# Mutating an antibody Fv against Pcc1

The starting design is an antibody Fv modelled against the transcription factor Pcc1 from Archaeoglobales.

Target sequence: MLFCDGEVRIKHNFAEIISRALKPDDTQWNETTFEGDEIILRVKTPKIGSMMNAFDDYFLNLKAAFSVLKSLER

Starting design: VH: QVQLVQSGGEVKKPGASVKVSCKASGYTFTDSFISWVRQAPGQGLEWMGWIDPEHDFVNYEQKFQGRVTMTTDTSTGTAYMELRSLTSDDTAVYYCARSNLLREDGRLLLGMDVWGQGTTVTVSS VL: DIQLTQSPDSLAVSLGERATINCKSSQSLSSSDNNANPLAWYQQKPGQPPKLLIYWASTRASGVPDRFSGSGSGTDFTLTISSLQAEDVAVYYCQQASLFFSTFGGGTKVDIK

The two are predicted to dock like this:
Amino acid sequence: MLFCDGEVRIKHNFAEIISRALKPDDTQWNETTFEGDEIILRVKTPKIGSMMNAFDDYFLNLKAAFSVLKSLER
Amino acid sequence: QVQLVQSGGEVKKPGASVKVSCKASGYTFTDSFISWVRQAPGQGLEWMGWIDPEHDFVNYEQKFQGRVTMTTDTSTGTAYMELRSLTSDDTAVYYCARSNLLREDGRLLLGMDVWGQGTTVTVSS
Amino acid sequence: DIQLTQSPDSLAVSLGERATINCKSSQSLSSSDNNANPLAWYQQKPGQPPKLLIYWASTRASGVPDRFSGSGSGTDFTLTISSLQAEDVAVYYCQQASLFFSTFGGGTKVDIK
Repeated sequence: MLFCDGEVRIKHNFAEIISRALKPDDTQWNETTFEGDEIILRVKTPKIGSMMNAFDDYFLNLKAAFSVLKSLER
Repeated sequence: QVQLVQSGGEVKKPGASVKVSCKASGYTFTDSFISWVRQAPGQGLEWMGWIDPEHDFVNYEQKFQGRVTMTTDTSTGTAYMELRSLTSDDTAVYYCARSNLLREDGRLLLGMDVWGQGTTVTVSS
Repeated sequence: DIQLTQSPDSLAVSLGERATINCKSSQSLSSSDNNANPLAWYQQKPGQPPKLLIYWASTRASGVPDRFSGSGSGTDFTLTISSLQAEDVAVYYCQQASLFFSTFGGGTKVDIK
């Protein structure tokens, strides 16, 4: 079975901290890393539609993680 | 009244950079994303990327990765798009658009509901 | 790697008649568990920026007249103008409006016959 491999890069000044906060949510099909100021998500799924859903879910988690980190600084 | 007002047209030489501004008013600037879209003369629309002013997340279309920088100044409610290493293929009208992040059935959509008037960038030798 | 193909490239329709514009995606953007389609439609009149008409394939944006409707799912989507008015002369674009990998169709020009 062929898989769709996708990569999204999201630029953020706190890419490392946010990526590490999301690392526990990685699965065998999803990987969160960082390079400099870029958060990198790699996703492997059977269909493009599933890949798009995975990226959507990832972004919601990303926003939630940063909102929590932001609140701890107060 | 929601409004996006862009900076004026520019003429550039190949190899130069251009920075287009987009001043937002009539809404809370950090409540929405800003998307950038361009349109070459006589051509269709081309998505360039978006910026989230609330959390400063930025995503670029792959074709522009490395040449584009999108930023915001939340104190003035202004978004910026800088495109570097210009060629004649970059001649276009550049639009900013307010983009609402919408969620339905586990999917996300960016709806570009308010557009700036456009900024014409001409790259010629 | 998603392509949107609009058809026809142009059409001419008599005032008051129905205009039908198609947008075909090279692949479905929905998962098997998901019926939401991140498909939007825009109207662009000469010399103006685009205007959002439809999002989620069938939801009309605020202020858009009832004669505009969107339908379809999966790979096949349609914008219908039920009774063409003079002010509807424009180019219409579909957009795969996902947060990532967004793309536009090539556009469909609508004129009065």

All structures and binding outcomes here are computed, with no measured affinity behind them. H: and L: mark the binder's heavy and light chains, numbered sequentially, and unprefixed residues belong to the target.

The Fv sits across a helical face and a neighboring strand. Both chains surround Phe59, CDR-H2 runs alongside the strand, CDR-H3 reaches Asp56 and Leu60, and CDR-L1 lies near Ile48 and Asn53. Each mutant is made from, and compared with, the working design, the best one so far.

## L:Ser31Leu and L:Phe100Leu

What happens if leucine replaces both L:Ser31, which hydrogen-bonds to Asn53, and L:Phe100, which rests on Val8, Ile10, Phe55 and Phe59? The mutant badly underperforms in silico and cannot be placed reliably. Losing a hydroxyl or shrinking the aromatic contact could each be responsible.

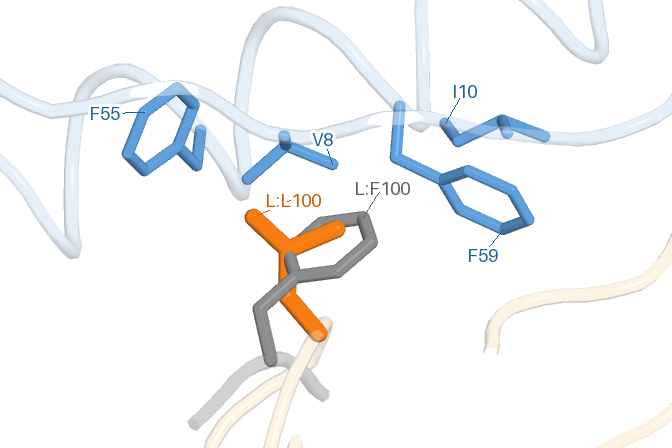
L:Phe100Leu is overlaid on the earlier pose near Val8, Ile10, Phe55 and Phe59, with the old side chain gray, the new one orange and target residues blue. Here and below, any dashes link polar atoms that lie close in one sampled model; some don't hold up in repeat predictions, and the text doesn't count them.

## H:Arg107Thr and H:Leu108His

H:Arg107 bonds to Asn53 and forms a salt bridge with Asp56, while H:Leu108 touches Asp56 and Leu60. How do threonine and histidine compare? Predicted binding is reduced. The pose shifts, the threonine has no lasting contact, and the histidine only grazes the helix, losing the backbone hydrogen bond to Asp56. The loop probably loses its anchorage.

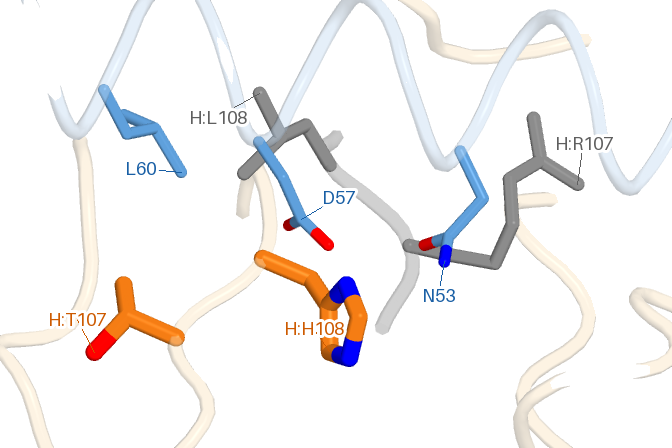
H:Arg107Thr and H:Leu108His appear near Asn53, Asp57 and Leu60, with the old binder overlaid on the new pose.

## H:His55Met and H:Val58Ile

What about more hydrocarbon at H:His55, which touches Phe66 and hydrogen-bonds to Lys63 and Ser67, and at H:Val58, whose backbone pairs with Lys11? The mutant is a better predicted binder and becomes the working design. Methionine gives up those side-chain hydrogen bonds but keeps Phe66 and a backbone bond to His12. Isoleucine adds packing against Lys11, so nonpolar contact may matter more here than the lost bonds.

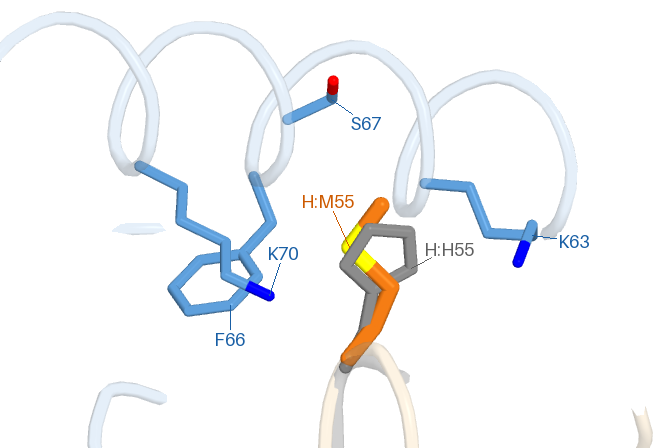
H:His55Met is shown with Lys63, Phe66, Ser67 and Lys70.

## H:Met55Asp and L:Ser31Asp

Can aspartates stand in for H:Met55, against Phe66, and L:Ser31, against Gly49 and Asn53? The pair is computed to be strongly unfavorable, and no dependable pose emerges. A carboxylate is costly to strip of water, which may tell against it beside Phe66.

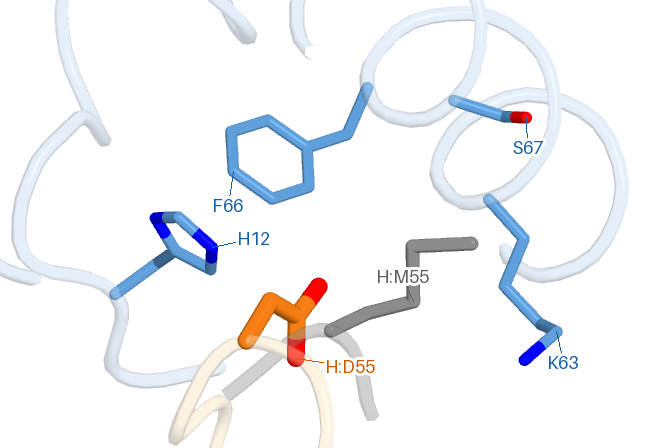
H:Met55Asp is overlaid on the earlier pose near His12, Lys63, Phe66 and Ser67.

## H:Phe57Asp and L:Gln27Leu

H:Phe57 nestles among Ile10, His12, Ile18, Phe59, Leu62, Lys63 and Phe66, and L:Gln27 touches Ile48. What do aspartate and leucine do in their places? Predicted binding falls sharply, leaving the pose uncertain. A short, charged side chain in that largely hydrophobic pocket is the likelier cause.

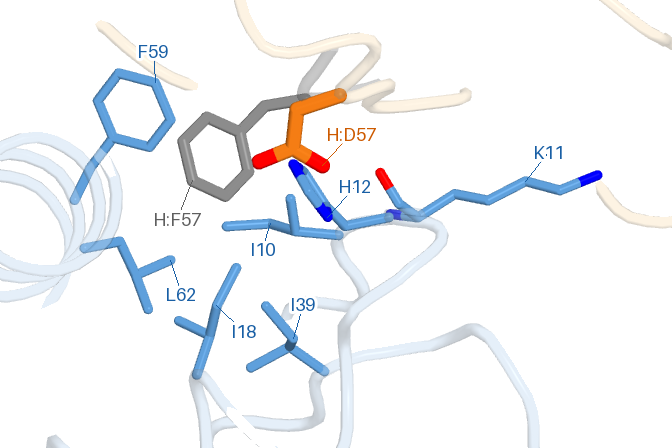
H:Phe57Asp is overlaid on the earlier pose among Ile10, His12, Ile18, Phe59 and Leu62.

## H:Asp56Gly and H:Leu108Phe

What follows from trimming H:Asp56, which only brushes Lys11 and His12, while enlarging H:Leu108, which lies against the target's Asp56 and Leu60? This mutant outperforms the working design in silico and replaces it. Phenylalanine keeps leucine's contacts and also reaches Phe59, plausibly covering more nonpolar surface. Glycine adds no contact, though it could ease the loop's turn.

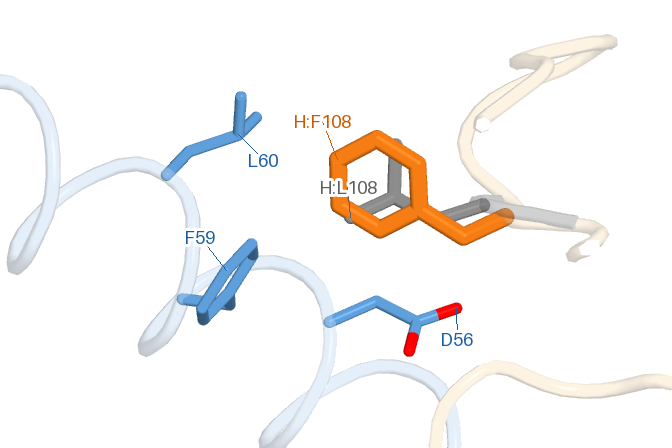
H:Leu108Phe is shown with the target's Asp56, Phe59 and Leu60.

## H:Asp105Gly and L:Leu29Trp

Neither H:Asp105 nor L:Leu29 holds a lasting contact with the target, so do glycine and tryptophan make a difference? Predicted binding is improved, and both mutations are carried forward. Tryptophan reaches Met52, as L:Pro38 and L:Ser98 now do, although L:Asn34 loses a hydrogen bond to Asn53. Enclosing the methionine may explain the gain, but the glycine, still out of contact, could help indirectly.

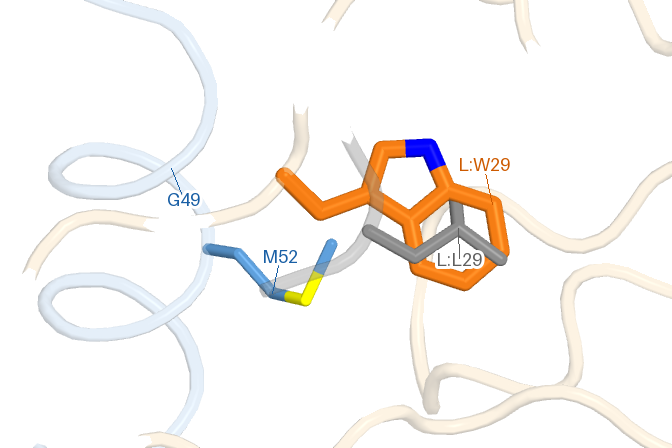
L:Leu29Trp is shown with Gly49 and Met52.

## L:Pro38Asp and L:Phe100Gly

How does the design respond to aspartate at L:Pro38, beside Met52, and glycine at L:Phe100, over the patch around Phe55? It becomes a far poorer predicted binder, with no trustworthy pose. Glycine presumably leaves a cavity, while aspartate brings charge to a nonpolar neighbor.

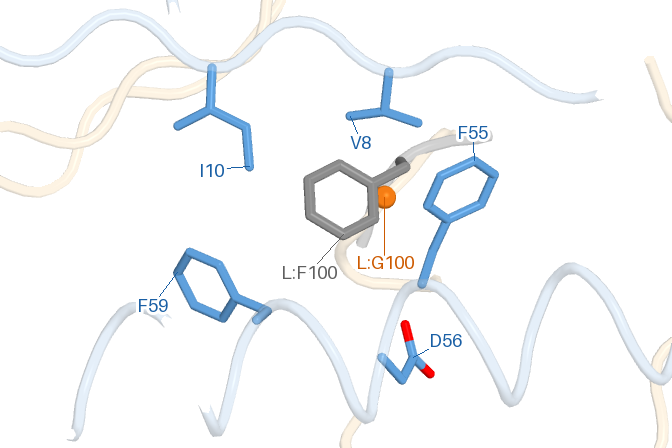
L:Phe100Gly is overlaid on the earlier pose near Val8, Ile10, Phe55 and Phe59.

## H:Phe33Leu and H:Phe108Tyr

H:Phe33 and H:Phe108 both touch Phe59. Can leucine and tyrosine take over? The changes are computed to be highly unfavorable, and the complex cannot be modelled with confidence. Leucine may fall short of Phe59, or the tyrosine hydroxyl may lack room or a partner.

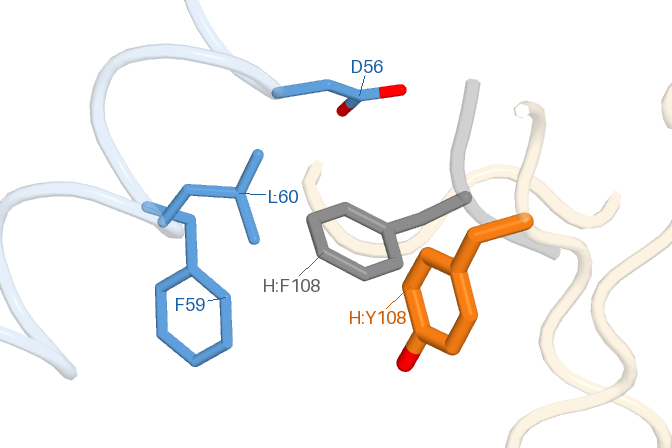
H:Phe108Tyr is overlaid on the earlier pose near Asp56, Phe59 and Leu60.

## H:Phe108Val and L:Gln27Ile

Do branched side chains suit the sites of H:Phe108, against Asp56, Phe59 and Leu60, and L:Gln27, against Ile48? The mutant underperforms by a wide margin in silico. Isoleucine still meets Ile48, but valine misses Phe59. New salt bridges from H:Asp52 and H:Glu54 to Lys63 apparently cannot offset this and other losses, including the bridge from H:Arg103 to Asp57.

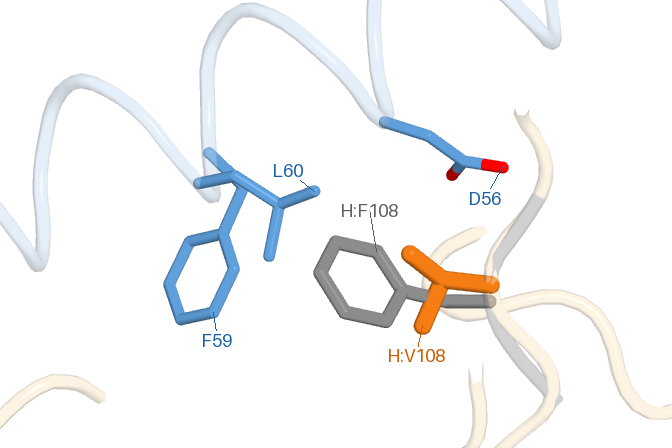
H:Phe108Val is shown with Asp56, Phe59 and Leu60.

## H:Phe57Trp and L:Ser28Asn

What if H:Phe57, in the pocket between Ile10 and Phe66, grows to tryptophan, and L:Ser28, skimming Ile48 and Gly49, becomes asparagine? Predicted binding is greatly reduced. Asparagine stays peripheral, and tryptophan keeps the pocket contacts except Lys63, which H:Met55 also loses. The larger ring may fit awkwardly, but the contacts hardly explain so large a drop.

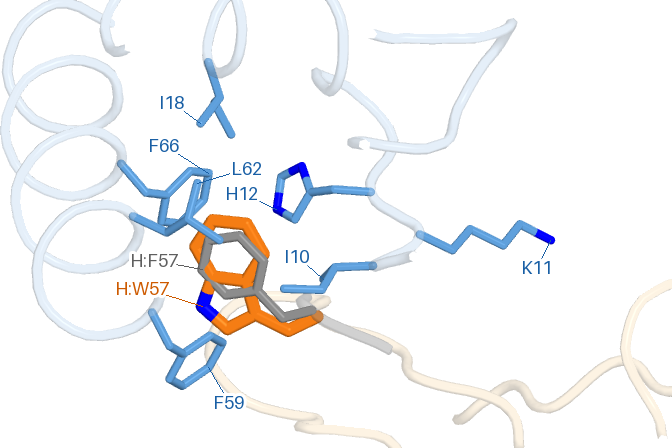
H:Phe57Trp is shown among Ile10, His12, Ile18, Phe59, Leu62 and Phe66.

## H:Trp50Tyr and H:Phe108His

H:Trp50 and H:Phe108 each lean on Phe59. How do tyrosine and histidine fare there? They yield a much poorer predicted binder. Histidine keeps its neighbors and adds a hydrogen bond to Asp56, but tyrosine and H:Phe57 both lose Phe59. Thinner cover over that ring probably outweighs the extra bond.

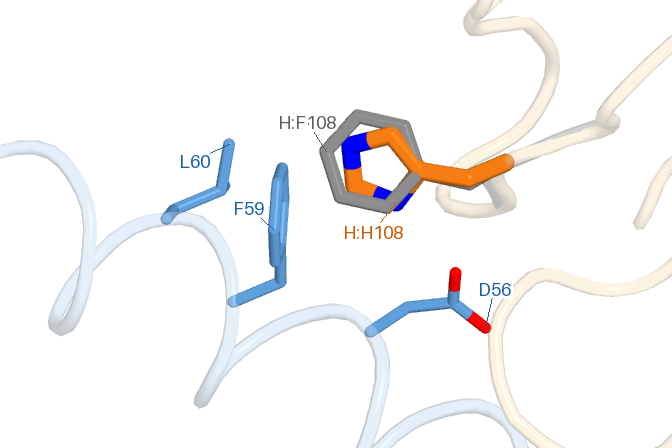
H:Phe108His is shown with Asp56, Phe59 and Leu60.

## H:Met55Gln and H:Asn59Asp

What comes of similarly sized replacements for H:Met55, now against Lys63 and Phe66, and H:Asn59, which hydrogen-bonds to the Arg9 backbone? Predicted binding drops steeply, and no reliable pose is found. Glutamine is more polar than methionine, and aspartate cannot donate a hydrogen bond as asparagine can, so either may contribute.

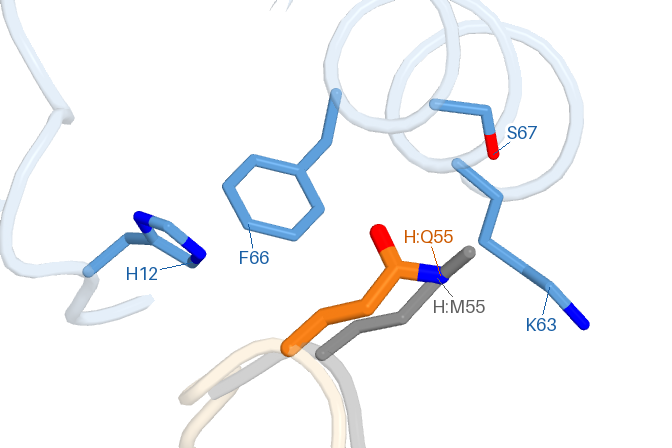
H:Met55Gln is overlaid on the earlier pose near His12, Lys63, Phe66 and Ser67.

## L:Leu99Phe and L:Phe100Ile

L:Leu99 touches Phe59, and L:Phe100 spans Val8, Ile10, Phe55 and Phe59. Can the ring move one position earlier, with isoleucine filling in? The exchange is computed to be very unfavorable. The new phenylalanine meets Asp56 and Phe59, but isoleucine loses Ile10 and Phe59, and L:Phe101 loses Val8. The ring's exact placement seems to matter.

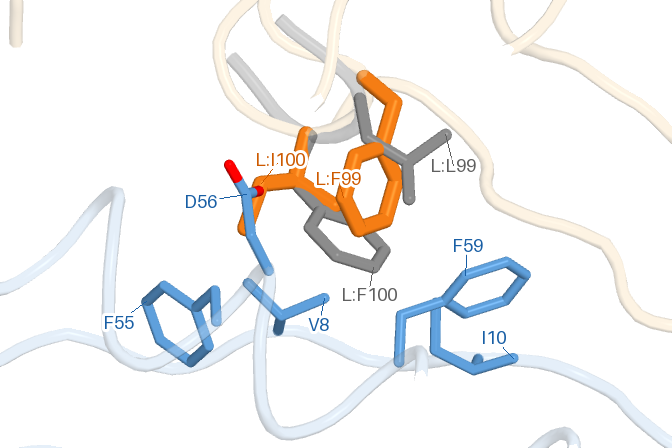
L:Leu99Phe and L:Phe100Ile are shown with Val8, Ile10, Phe55, Asp56 and Phe59.

## L:Phe100Tyr and L:Phe101Leu

L:Phe100 and L:Phe101 share Val8 and Phe55. What do tyrosine and leucine make of that surface? The mutant heavily underperforms in silico. Tyrosine retains all of phenylalanine's contacts, whereas leucine loses its hold on the target. That gap is a likely cause, though burying the hydroxyl may also carry a cost.

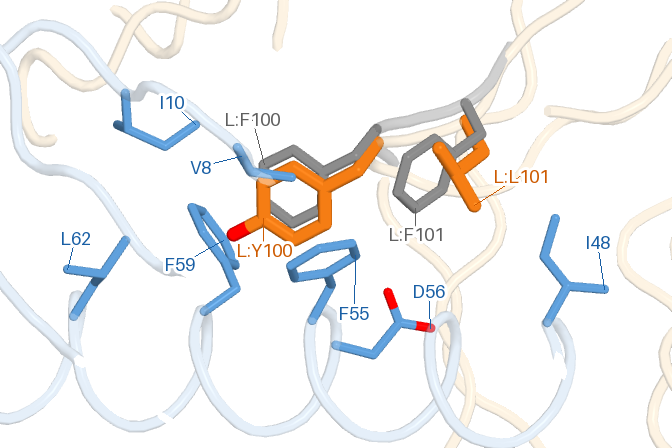
L:Phe100Tyr and L:Phe101Leu are shown with Val8, Ile10, Phe55 and Phe59.

## H:Glu54Met and L:Phe100Lys

H:Glu54 has no persistent contact in the working design, while L:Phe100 covers the Val8 and Phe55 patch. How do methionine and lysine perform? Predicted binding is severely reduced, and the pose is unresolved. Lysine's charge on that nonpolar surface is the more plausible cause.

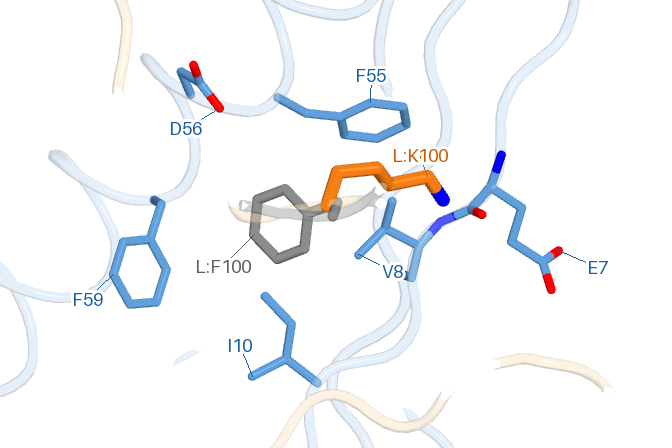
L:Phe100Lys is overlaid on the earlier pose near Val8, Ile10, Phe55 and Phe59.

## H:Met55His and L:Trp29Leu

What if H:Met55, against Lys63 and Phe66, and L:Trp29, against Met52, return to their starting identities? The result is a poorer predicted binder. Histidine keeps Phe66 but not Lys63, and both the leucine and L:Pro38 lose Met52. This suggests that at least one of the reversed mutations contributes in its own right.

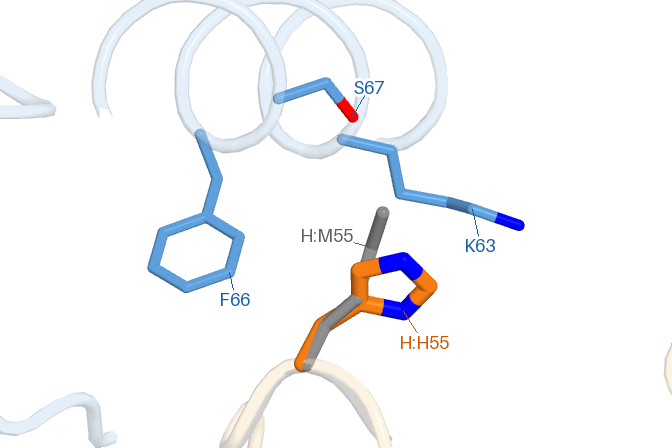
H:Met55His is shown with Lys63, Phe66 and Ser67.

## H:Met55Tyr and H:Phe57Met

Can tyrosine replace H:Met55, beside Phe66, while methionine takes the pocket held by H:Phe57? The pair is computed to be markedly unfavorable. Tyrosine extends to Ser67 and Lys70, but methionine keeps only Ile10, Phe59 and Phe66. Extra contact at the rim probably cannot repay an underfilled pocket.

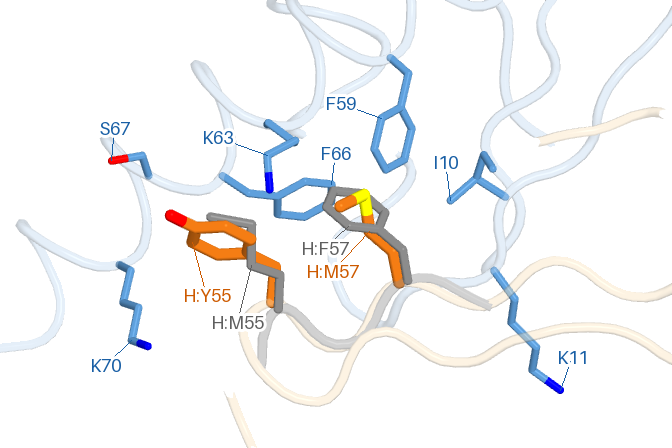
H:Met55Tyr and H:Phe57Met are shown with Ile10, Phe59, Lys63, Phe66, Ser67 and Lys70.

## The final design

The best design overall carries H:His55Met, H:Asp56Gly, H:Val58Ile, H:Asp105Gly, H:Leu108Phe and L:Leu29Trp. It is a far better predicted binder than the start, with a confidently modelled interface.

Final design: VH: QVQLVQSGGEVKKPGASVKVSCKASGYTFTDSFISWVRQAPGQGLEWMGWIDPEMGFINYEQKFQGRVTMTTDTSTGTAYMELRSLTSDDTAVYYCARSNLLREGGRFLLGMDVWGQGTTVTVSS VL: DIQLTQSPDSLAVSLGERATINCKSSQSWSSSDNNANPLAWYQQKPGQPPKLLIYWASTRASGVPDRFSGSGSGTDFTLTISSLQAEDVAVYYCQQASLFFSTFGGGTKVDIK

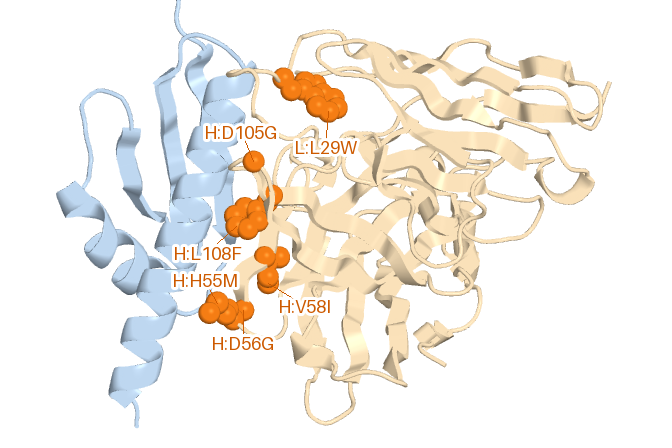
The final complex shows the target in pale blue, the binder in pale orange and the side chains that differ from the start as orange spheres.

## What Pcc1 wants from a binder

Mutations came in pairs, so individual roles are inferred. The predictions favor an aromatic core around Phe59: H:Phe57 in the pocket between strand and helices, L:Phe100 and L:Phe101 over Val8 and Phe55, and H:Phe33, H:Trp50 and H:Phe108 against Phe59 itself.

At the edges they favor nonpolar contact, with H:Met55 by Phe66, H:Ile58 along Lys11 and L:Trp29 on Met52. They also favor keeping the backbone bonds to Lys11, His12 and Asp56, along with hydrogen-bonding side chains at H:Asn59 for the Arg9 backbone and at H:Arg107 and L:Ser31 for Asn53.

The predictions argue against putting charge on the hydrophobic patches, shrinking the core rings, or trading packing for extra polar bonds. Even swaps between aromatic residues appear only in mutants with much weaker predicted binding.